# Mutating an antibody Fv against single-stranded DNA-binding protein

Target, single-stranded DNA-binding protein: MLFKTEMIVLGAKSSKGEYNGRPFDSTTVFFKADLQEGDNFVGEVGEQMKWGTSANFDKIKHFEFPLIAEATLEQVSNGKSMTTIIKDLVPKSTPADQKPNQTQKSA

Starting Fv: VH: EVQLVQSGAEVKKPGASVKVSCKASGYSRTFNFAHWVRQAPGQGLEWIGYIFPSFYAKTYARKFQGRVTMTADTSTSTVYMELSSLRSEDTAVYYCARWVLVGGQLQMYWGQGTLVTVSS VL: DVQVTQSPSSLSASVGDRVTITCRSSQSVTDESDSYYLSWYLHKPGKAPQLLIYEAHKKASGVPDRFSGSGSGTDFTLTISSLQPEDFATYYCQQQSDSQWTFGQGTKVEIK

Computed backbone of the complex, before any changes:
Amino acid sequence: MLFKTEMIVLGAKSSKGEYNGRPFDSTTVFFKADLQEGDNFVGEVGEQMKWGTSANFDKIKHFEFPLIAEATLEQVSNGKSMTTIIKDLVPKSTPADQKPNQTQKSA
Amino acid sequence: EVQLVQSGAEVKKPGASVKVSCKASGYSRTFNFAHWVRQAPGQGLEWIGYIFPSFYAKTYARKFQGRVTMTADTSTSTVYMELSSLRSEDTAVYYCARWVLVGGQLQMYWGQGTLVTVSS
Amino acid sequence: DVQVTQSPSSLSASVGDRVTITCRSSQSVTDESDSYYLSWYLHKPGKAPQLLIYEAHKKASGVPDRFSGSGSGTDFTLTISSLQPEDFATYYCQQQSDSQWTFGQGTKVEIK
């Protein structure tokens, strides 16, 4: 299942190489999420999600972070478990570009 | 074998809040999202929002922004939807839905629905 | 926000009839990469909704072969090739091409 959503991207990393004869090539996106509510919790947390190969890192590495982006998400199965991946990520703006007194038109 | 079980019907007065739960039995270890849909009497389906339980990430429909809160308790495989400042037009059956892995295939499962009635 | 409009709002049909329902969006819900952000649901009174089609043309698990989805851009179609007694229900399309998912108003399929 594919769907689009807005994502506040905190950063990304690329990984490409080989380990024990197995190649790896990925981009990991770190995005803003809520912490669990409770008396022992304050602030927000960074979560992570895979976004294809390391080539995707080059598409966003030059932006300032945090970055507001439109993400295309896909729910996928590997036969044993279900996960969510980023199929596409399109930068829109940064939170600094969206001043508190301005109405934001994002989708 | 997987079931989504929602909390029971509720009757509320205008201005109150309601919190509907949706528990998965046989919960998968994978990260997935749950989404909430409602149907008022004589109306079509209306999307409320979604949550990723394991990430605590969420998005709400613009109509409900400021009145809806979605939360999760991953230890009990339960997601919650709370709607505040209830009005008579919030009278509806509320459904949760999730993608679930059954026999190695992705399926969408739905809770049985929770009737929320808002009346004076 | 992307609006979706279904046609017709209701129809009457007999068992064995071919039924066609259309969904039109106010903006394209198809990417240049041929990703399709449209789903179809079936809903019967007193029961939970059921996903029929996702990504415009992919059948959900357990959905009979008589159901098919087609279309791209702004125009989409759900087809029931031979209507069965259990198919009398209300059908909804839903777009997921932005952060604000929207349902069509529904199409009620009634027995003639």

The site takes in the target's N-terminal strand, M1 to M7, and other strand residues, among them the hydrophobic F31, M49, L73 and M82 and the polar E70, Q75, T84 and K87. Loops add further surface, including target A33 to Q36.

Binder residues are labelled heavy or light, and numbering runs sequentially along each chain. All structures and binding outcomes here are computed predictions, not measurements. Each step mutates the parent sequence, meaning the best design so far.

## 1. Light S97->D

The mutation puts a negative charge in CDR-L3. The starting Fv has no reliable placement on the target, so light S97 has no assignable contacts. With aspartate in place, the binder is predicted to bind about the same. Its placement remains uncertain, and the parent sequence is unchanged.

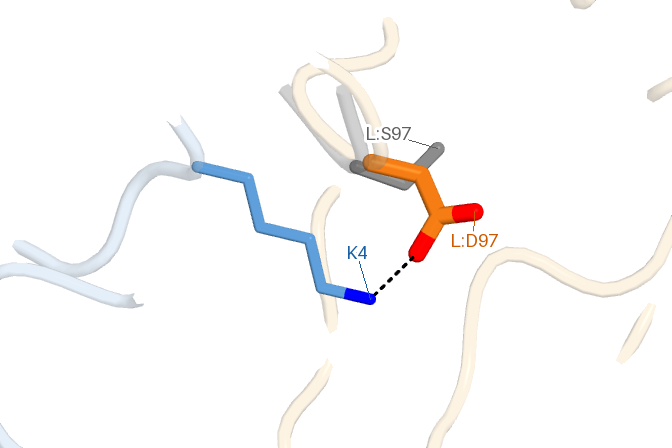
Light S97->D with target K4, showing the old side chain in gray, the new one in orange and the target in blue. Only one of the repeated predictions is pictured each time, with dashes for its possible hydrogen bonds; the text counts only contacts that most of the models share.

## 2. Heavy F55->V

A CDR-H2 ring, whose partners are likewise unknown, becomes a small branched side chain. The variant's predicted affinity is roughly maintained. There is still no dependable complex to interpret, and heavy F55 stays.

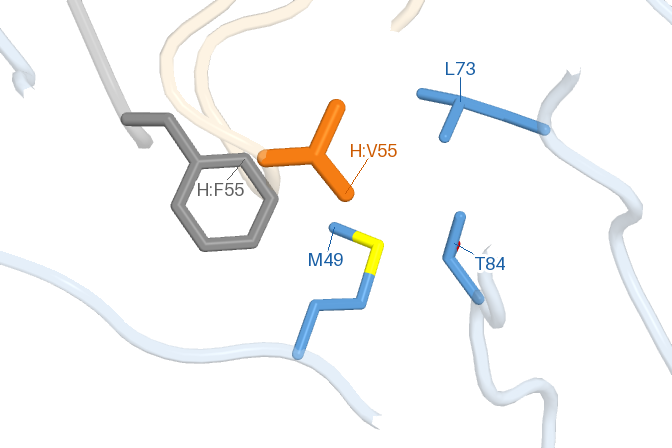
Heavy F55->V with target M49, L73 and T84, the old binder laid onto the new pose.

## 3. Heavy F33->L

Leucine replaces a CDR-H1 phenylalanine that has no defined contacts. The prediction is a better binder than the parent sequence.

The Fv now takes a definite position, with heavy L33 against target F3 and Q75. Leucine keeps the hydrophobic character with less bulk, and may fit beside the target's ring where phenylalanine could not. The mutation is carried forward.

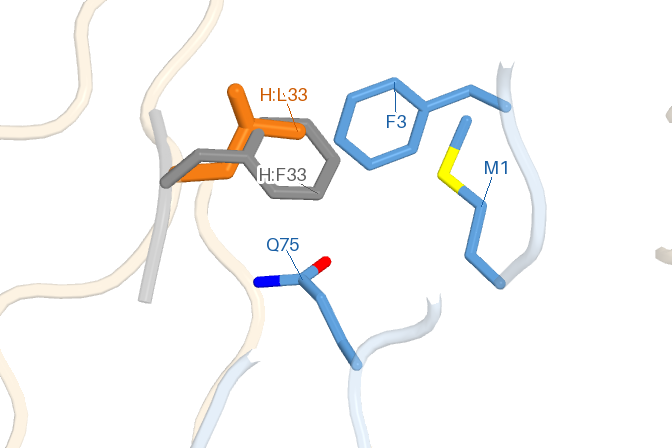
Heavy F33->L with target M1, F3 and Q75.

## 4. Heavy T59->L / light Q96->Y / light W101->Y

Heavy T59 in CDR-H2 grazes target T5. In CDR-L3, light Q96 and W101 both rest on target M1 and F3, and light Q96 forms a backbone-to-backbone hydrogen bond with target K4. The triple mutant outperforms the parent sequence in predicted binding.

Light Y101 and the unchanged heavy Y50 now hydrogen-bond to the backbone of target K4. Heavy L59 only brushes target K4, and light Y96 lightly meets target L2 and K4. Heavy F55 trades target E47 for L73, heavy N32 leaves target M82, and heavy F52 leaves target T84. Light D31 approaches the like-charged target D88.

Satisfying the strand's backbone with tyrosine hydroxyls may outweigh those costs, but no single mutation can be credited. All three are kept.

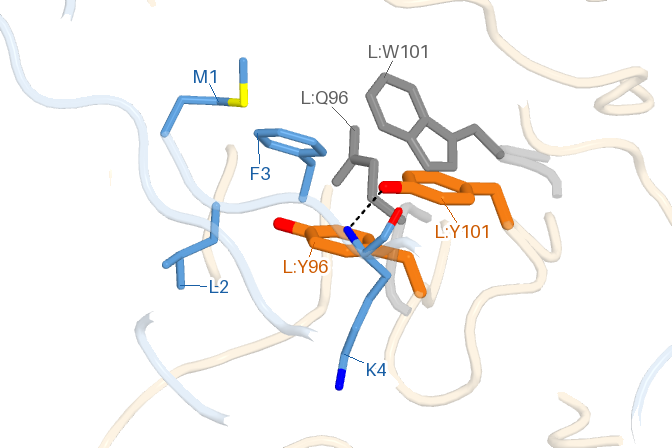
Light Q96->Y / light W101->Y with target M1, L2, F3 and K4.

## 5. Heavy F52->L

Heavy F52 in CDR-H2 lies against target F3 and Q75. With leucine here, the binder is expected to bind about equally well.

Heavy L52 retains only target F3. Heavy F55 loses target L73, and light Y37 exchanges its hydrogen bond to target T72 for packing on target L2. The light S99 backbone gains a bond to target E70, and light D31 moves clear of target D88. Gains and losses may cancel in this pose. The parent sequence stands.

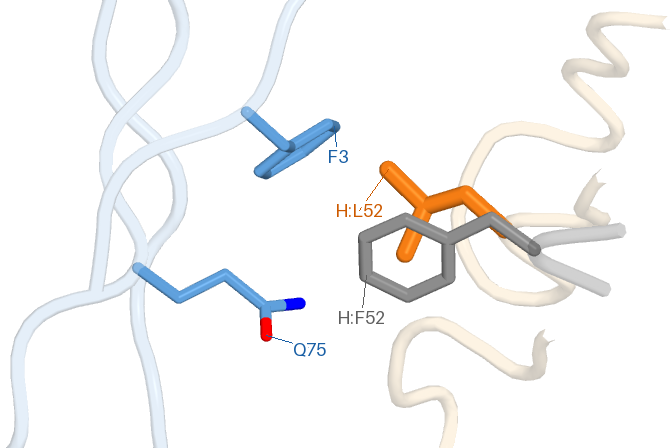
Heavy F52->L with target F3 and Q75.

## 6. Heavy F31->L

Heavy F31 in CDR-H1 has no persistent contact with the target. The leucine variant's computed affinity is essentially maintained.

Leucine finds no lasting partner either. Some contacts shift elsewhere, including heavy L106 settling on target Q75, but the mutated side chain probably contributes little to the interface. The mutation is not kept.

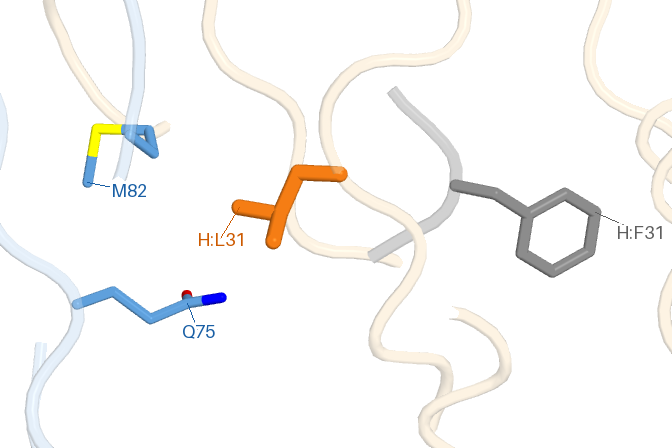
Heavy F31->L with target Q75 and M82.

## 7. Heavy Y56->V / heavy A57->E / heavy W99->Y

In CDR-H2, heavy Y56 leans on target D34 and Q36, while heavy A57 just reaches target T5. Heavy W99 in CDR-H3 covers target M1. The combination is predicted to be a far poorer binder than the parent sequence.

The Fv can no longer be placed reliably. Shrinking two aromatics may remove needed packing, and glutamate may bring a charge into an unsuitable spot, but these effects cannot be separated. All three mutations are dropped.

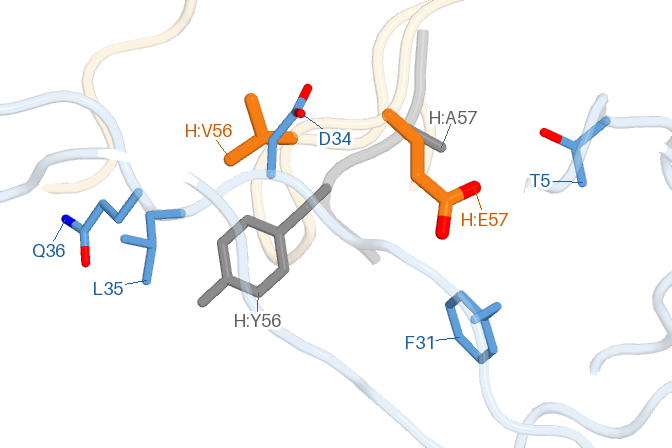
Heavy Y56->V / heavy A57->E with target T5, F31, D34, L35 and Q36, the variant laid onto the earlier design's pose.

## 8. Light E55->M

Light E55 in CDR-L2 sits against target L2 and hydrogen-bonds to its backbone. The binder carrying methionine underperforms the parent sequence in modelled binding.

No trustworthy pose emerges. Methionine has similar reach but is a poor hydrogen-bond acceptor, which suggests that the carboxylate helps hold the start of the target strand. Light E55 stays.

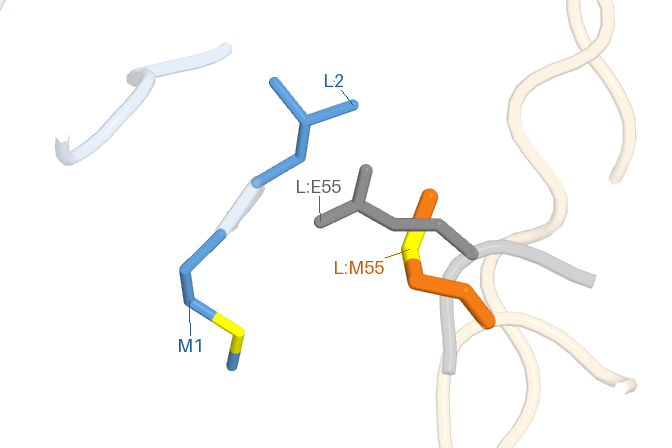
Light E55->M with target M1 and L2.

## 9. Light Y101->R

Light Y101 hydrogen-bonds to the backbone of target K4. With arginine in its place, the binder is predicted to bind far worse.

The complex loses its defined arrangement. Arginine can donate hydrogen bonds, but it lacks the ring that positions tyrosine's hydroxyl and brings positive charge toward a lysine. Either could explain the drop, and tyrosine is retained.

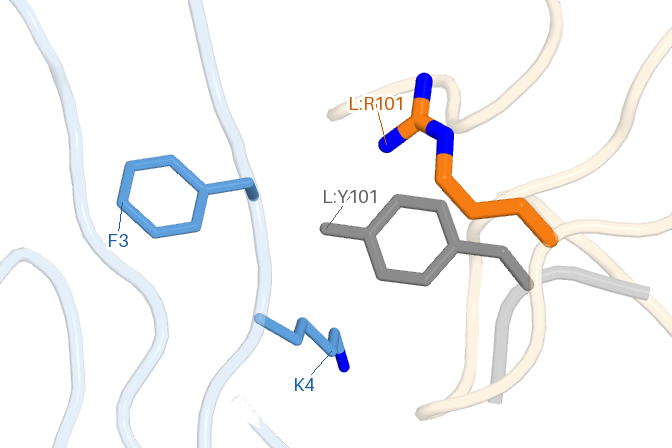
Light Y101->R with target F3 and K4.

## 10. Heavy F52->W

The heavy-chain ring touching target F3 and Q75 grows to an indole. Predicted affinity holds at about the same level.

Heavy W52 contacts target F3, L73 and T84, while heavy F55 gives up target L73. The larger ring seems to redistribute packing with little net benefit. The parent sequence keeps phenylalanine.

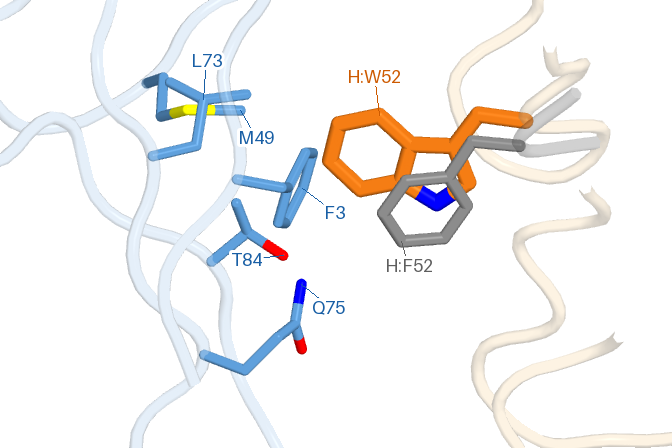
Heavy F52->W with target F3, M49, L73, Q75 and T84.

## 11. Heavy A57->L

Heavy A57 makes only glancing contact with target T5. Leucine here is predicted to give a far better binder than the parent sequence.

Heavy L57 reaches target M7 and F31. Next door, heavy Y56 gains a backbone-to-backbone hydrogen bond with target D34 and packing against target E47. Heavy F52 shifts from target Q75 to T84, heavy F55 leaves target L73, and light D31 is no longer near target D88.

Leucine probably fills a hydrophobic patch beyond alanine's reach and seats CDR-H2 against the target loop. Such a patch would also suit the glutamate of step 7 poorly, though that mutation is not tested alone. This variant becomes the parent sequence.

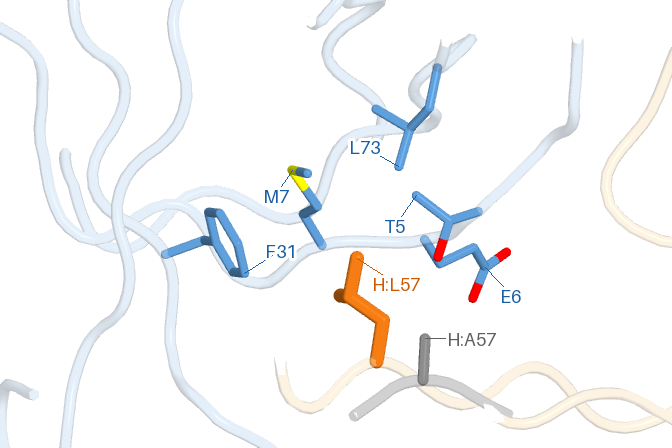
Heavy A57->L with target T5, E6, M7, F31 and L73.

## 12. Light S35->T

Light S35 in CDR-L1 hydrogen-bonds to target K87. The threonine variant roughly matches the parent sequence in predicted binding.

Threonine also carries a hydroxyl and preserves the bond, which likely explains the tolerance. Light E55 loses its bond to the target L2 backbone without evident cost, so that bond alone may not explain step 8. Serine stays.

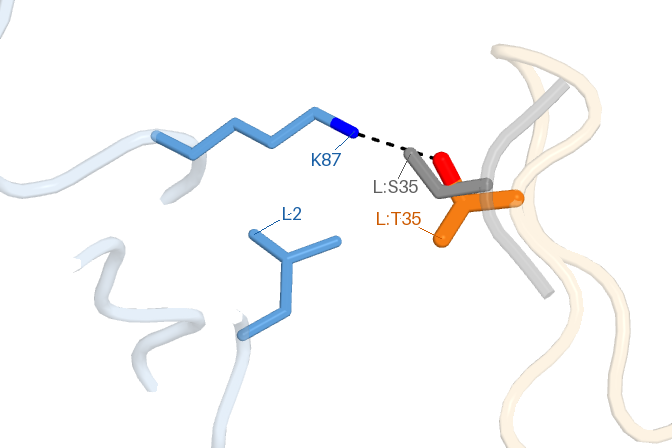
Light S35->T with target L2 and K87.

## 13. Heavy F52->D

Heavy F52 now rests on target F3 and T84. With aspartate there, the binder is expected to bind far worse.

Heavy D52 hydrogen-bonds to target Q75 but gives up the ring's packing. Heavy Y56 loses target A33 and L35 and its backbone bond with target D34, instead lying against D34 and Q36. A polar bond apparently cannot repay the lost packing and the disturbed loop. The mutation is discarded.

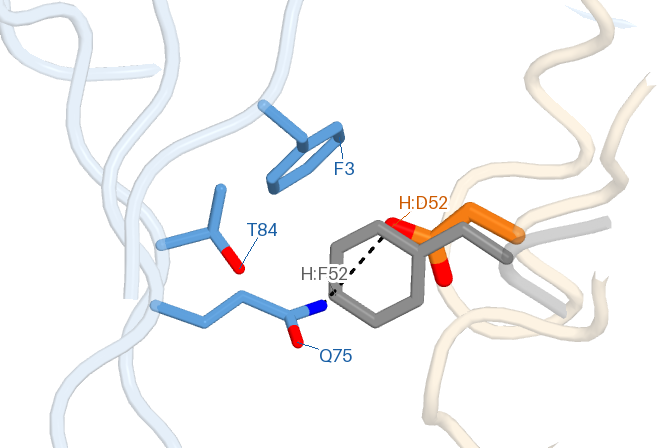
Heavy F52->D with target F3, Q75 and T84.

## 14. Light S97->G

Light S97 hydrogen-bonds to target K4 through its own backbone, and glycine removes its side chain. The variant's predicted affinity increases.

The bond persists, and the contacts do not explain the gain. Glycine may let CDR-L3 adopt the bonding geometry with less strain. The mutation joins the parent sequence.

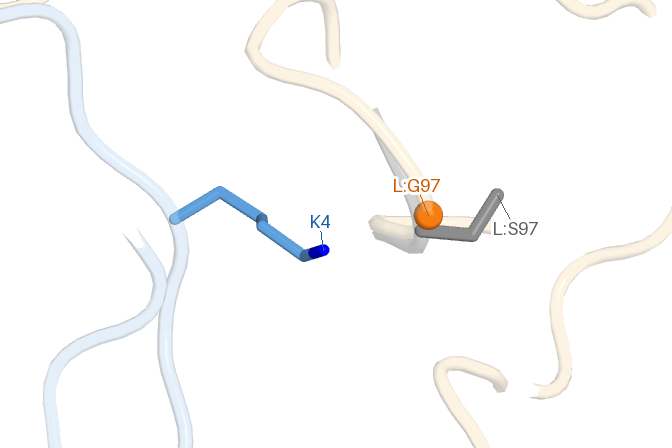
Light S97->G with target K4.

## 15. Light G97->N

Light G97, bonded through its backbone to target K4, receives an amide side chain. The prediction is a poorer binder than the parent sequence.

The backbone bond survives, but light S33 loses its hydrogen bond to target K87, and the light S99 backbone loses its bond to target E70. Light Y37 swaps packing on target L2 for a bond to target T72, and light D31 again nears target D88.

Added bulk may nudge the light-chain loops out of position. The similarly sized aspartate is neutral in step 1, but there it has no settled interface to disturb. Glycine is retained.

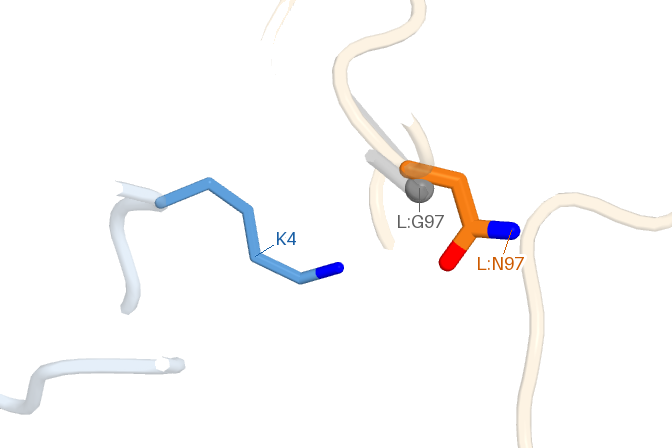
Light G97->N with target K4.

## 16. Heavy F52->M

A flexible hydrophobic side chain replaces the ring lying on target F3 and T84. This binder falls far below the parent sequence in modelled binding.

Methionine keeps both partners, yet heavy Y56 slips much as in step 13, losing target A33, L35 and the backbone bond with target D34. Hydrophobicity alone seems insufficient, and phenylalanine's shape may support the loop's seating. Leucine and tryptophan are tolerated in steps 5 and 10, but those parent sequences lack heavy L57 and this backbone bond. Heavy F52 stays.

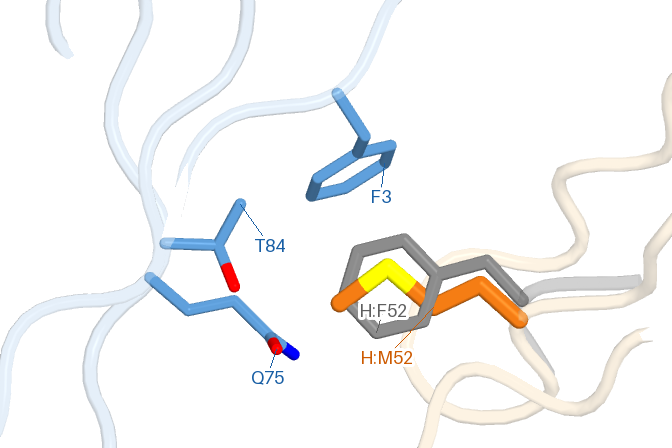
Heavy F52->M with target F3, Q75 and T84.

## 17. Heavy N32->S

Heavy N32 in CDR-H1 hydrogen-bonds to target Q75 and presses against target M82. With serine in place, the binder is predicted to bind worse.

Serine keeps the bond but loses target M82. Farther away, heavy L57 loses target M7, and light G97 loses its bond to target K4. Asparagine's extra reach may steady the whole Fv, and it is retained.

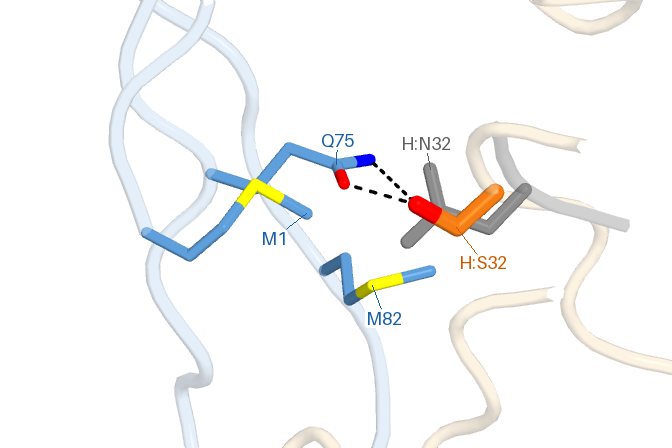
Heavy N32->S with target M1, Q75 and M82.

## The resulting design

The best design comes from step 14: VH: EVQLVQSGAEVKKPGASVKVSCKASGYSRTFNLAHWVRQAPGQGLEWIGYIFPSFYLKLYARKFQGRVTMTADTSTSTVYMELSSLRSEDTAVYYCARWVLVGGQLQMYWGQGTLVTVSS VL: DVQVTQSPSSLSASVGDRVTITCRSSQSVTDESDSYYLSWYLHKPGKAPQLLIYEAHKKASGVPDRFSGSGSGTDFTLTISSLQPEDFATYYCQQYGDSQYTFGQGTKVEIK

It carries heavy F33->L / A57->L / T59->L and light Q96->Y / S97->G / W101->Y. It is predicted to bind far better than the starting Fv, with a confidently modelled interface.

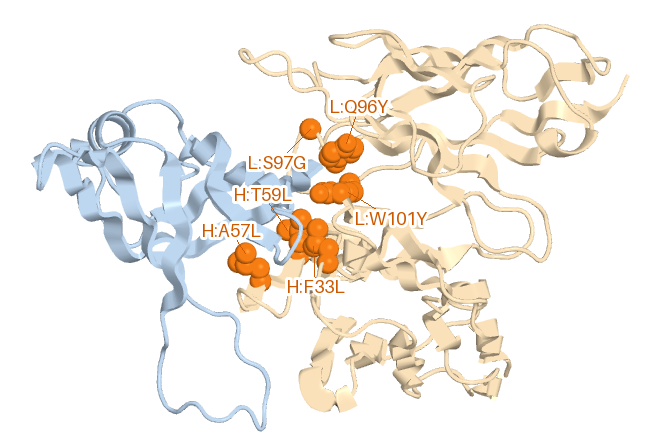
The final complex, with the target in pale blue, the binder in pale orange and the side chains that differ from the start as orange spheres.

## What this target wants

Along the target's N-terminal strand, the predictions favor hydrophobic packing combined with hydrogen bonds to the backbone. Heavy L33, Y50 and F52 gather around target F3, while heavy W99 and L106 cover target M1. Tyrosines at heavy 50 and light 101 bond to the backbone of target K4, and glutamate at light 55 engages target L2. Light 97 works through its backbone and does best as glycine among the residues tried.

The largest predicted gain from a single mutation comes from leucine at heavy 57, against target M7 and F31. Nearby aromatics extend this surface: heavy F55 meets target F31, M49 and T84, and heavy Y56 lies along the loop around target D34. Elsewhere, asparagine at heavy 32 reaches both target Q75 and M82, light S99 bonds to target E70, and either serine or threonine at light 35 serves target K87.

The predictions disfavor aspartate or methionine at heavy 52 once CDR-H2 is seated, arginine at light 101, methionine at light 55, asparagine at light 97, serine at heavy 32, and the combination heavy Y56->V / A57->E / W99->Y. Several of these keep a local contact while others loosen elsewhere, so the predictions favor side chains that both suit their own patch and leave the surrounding loops in place.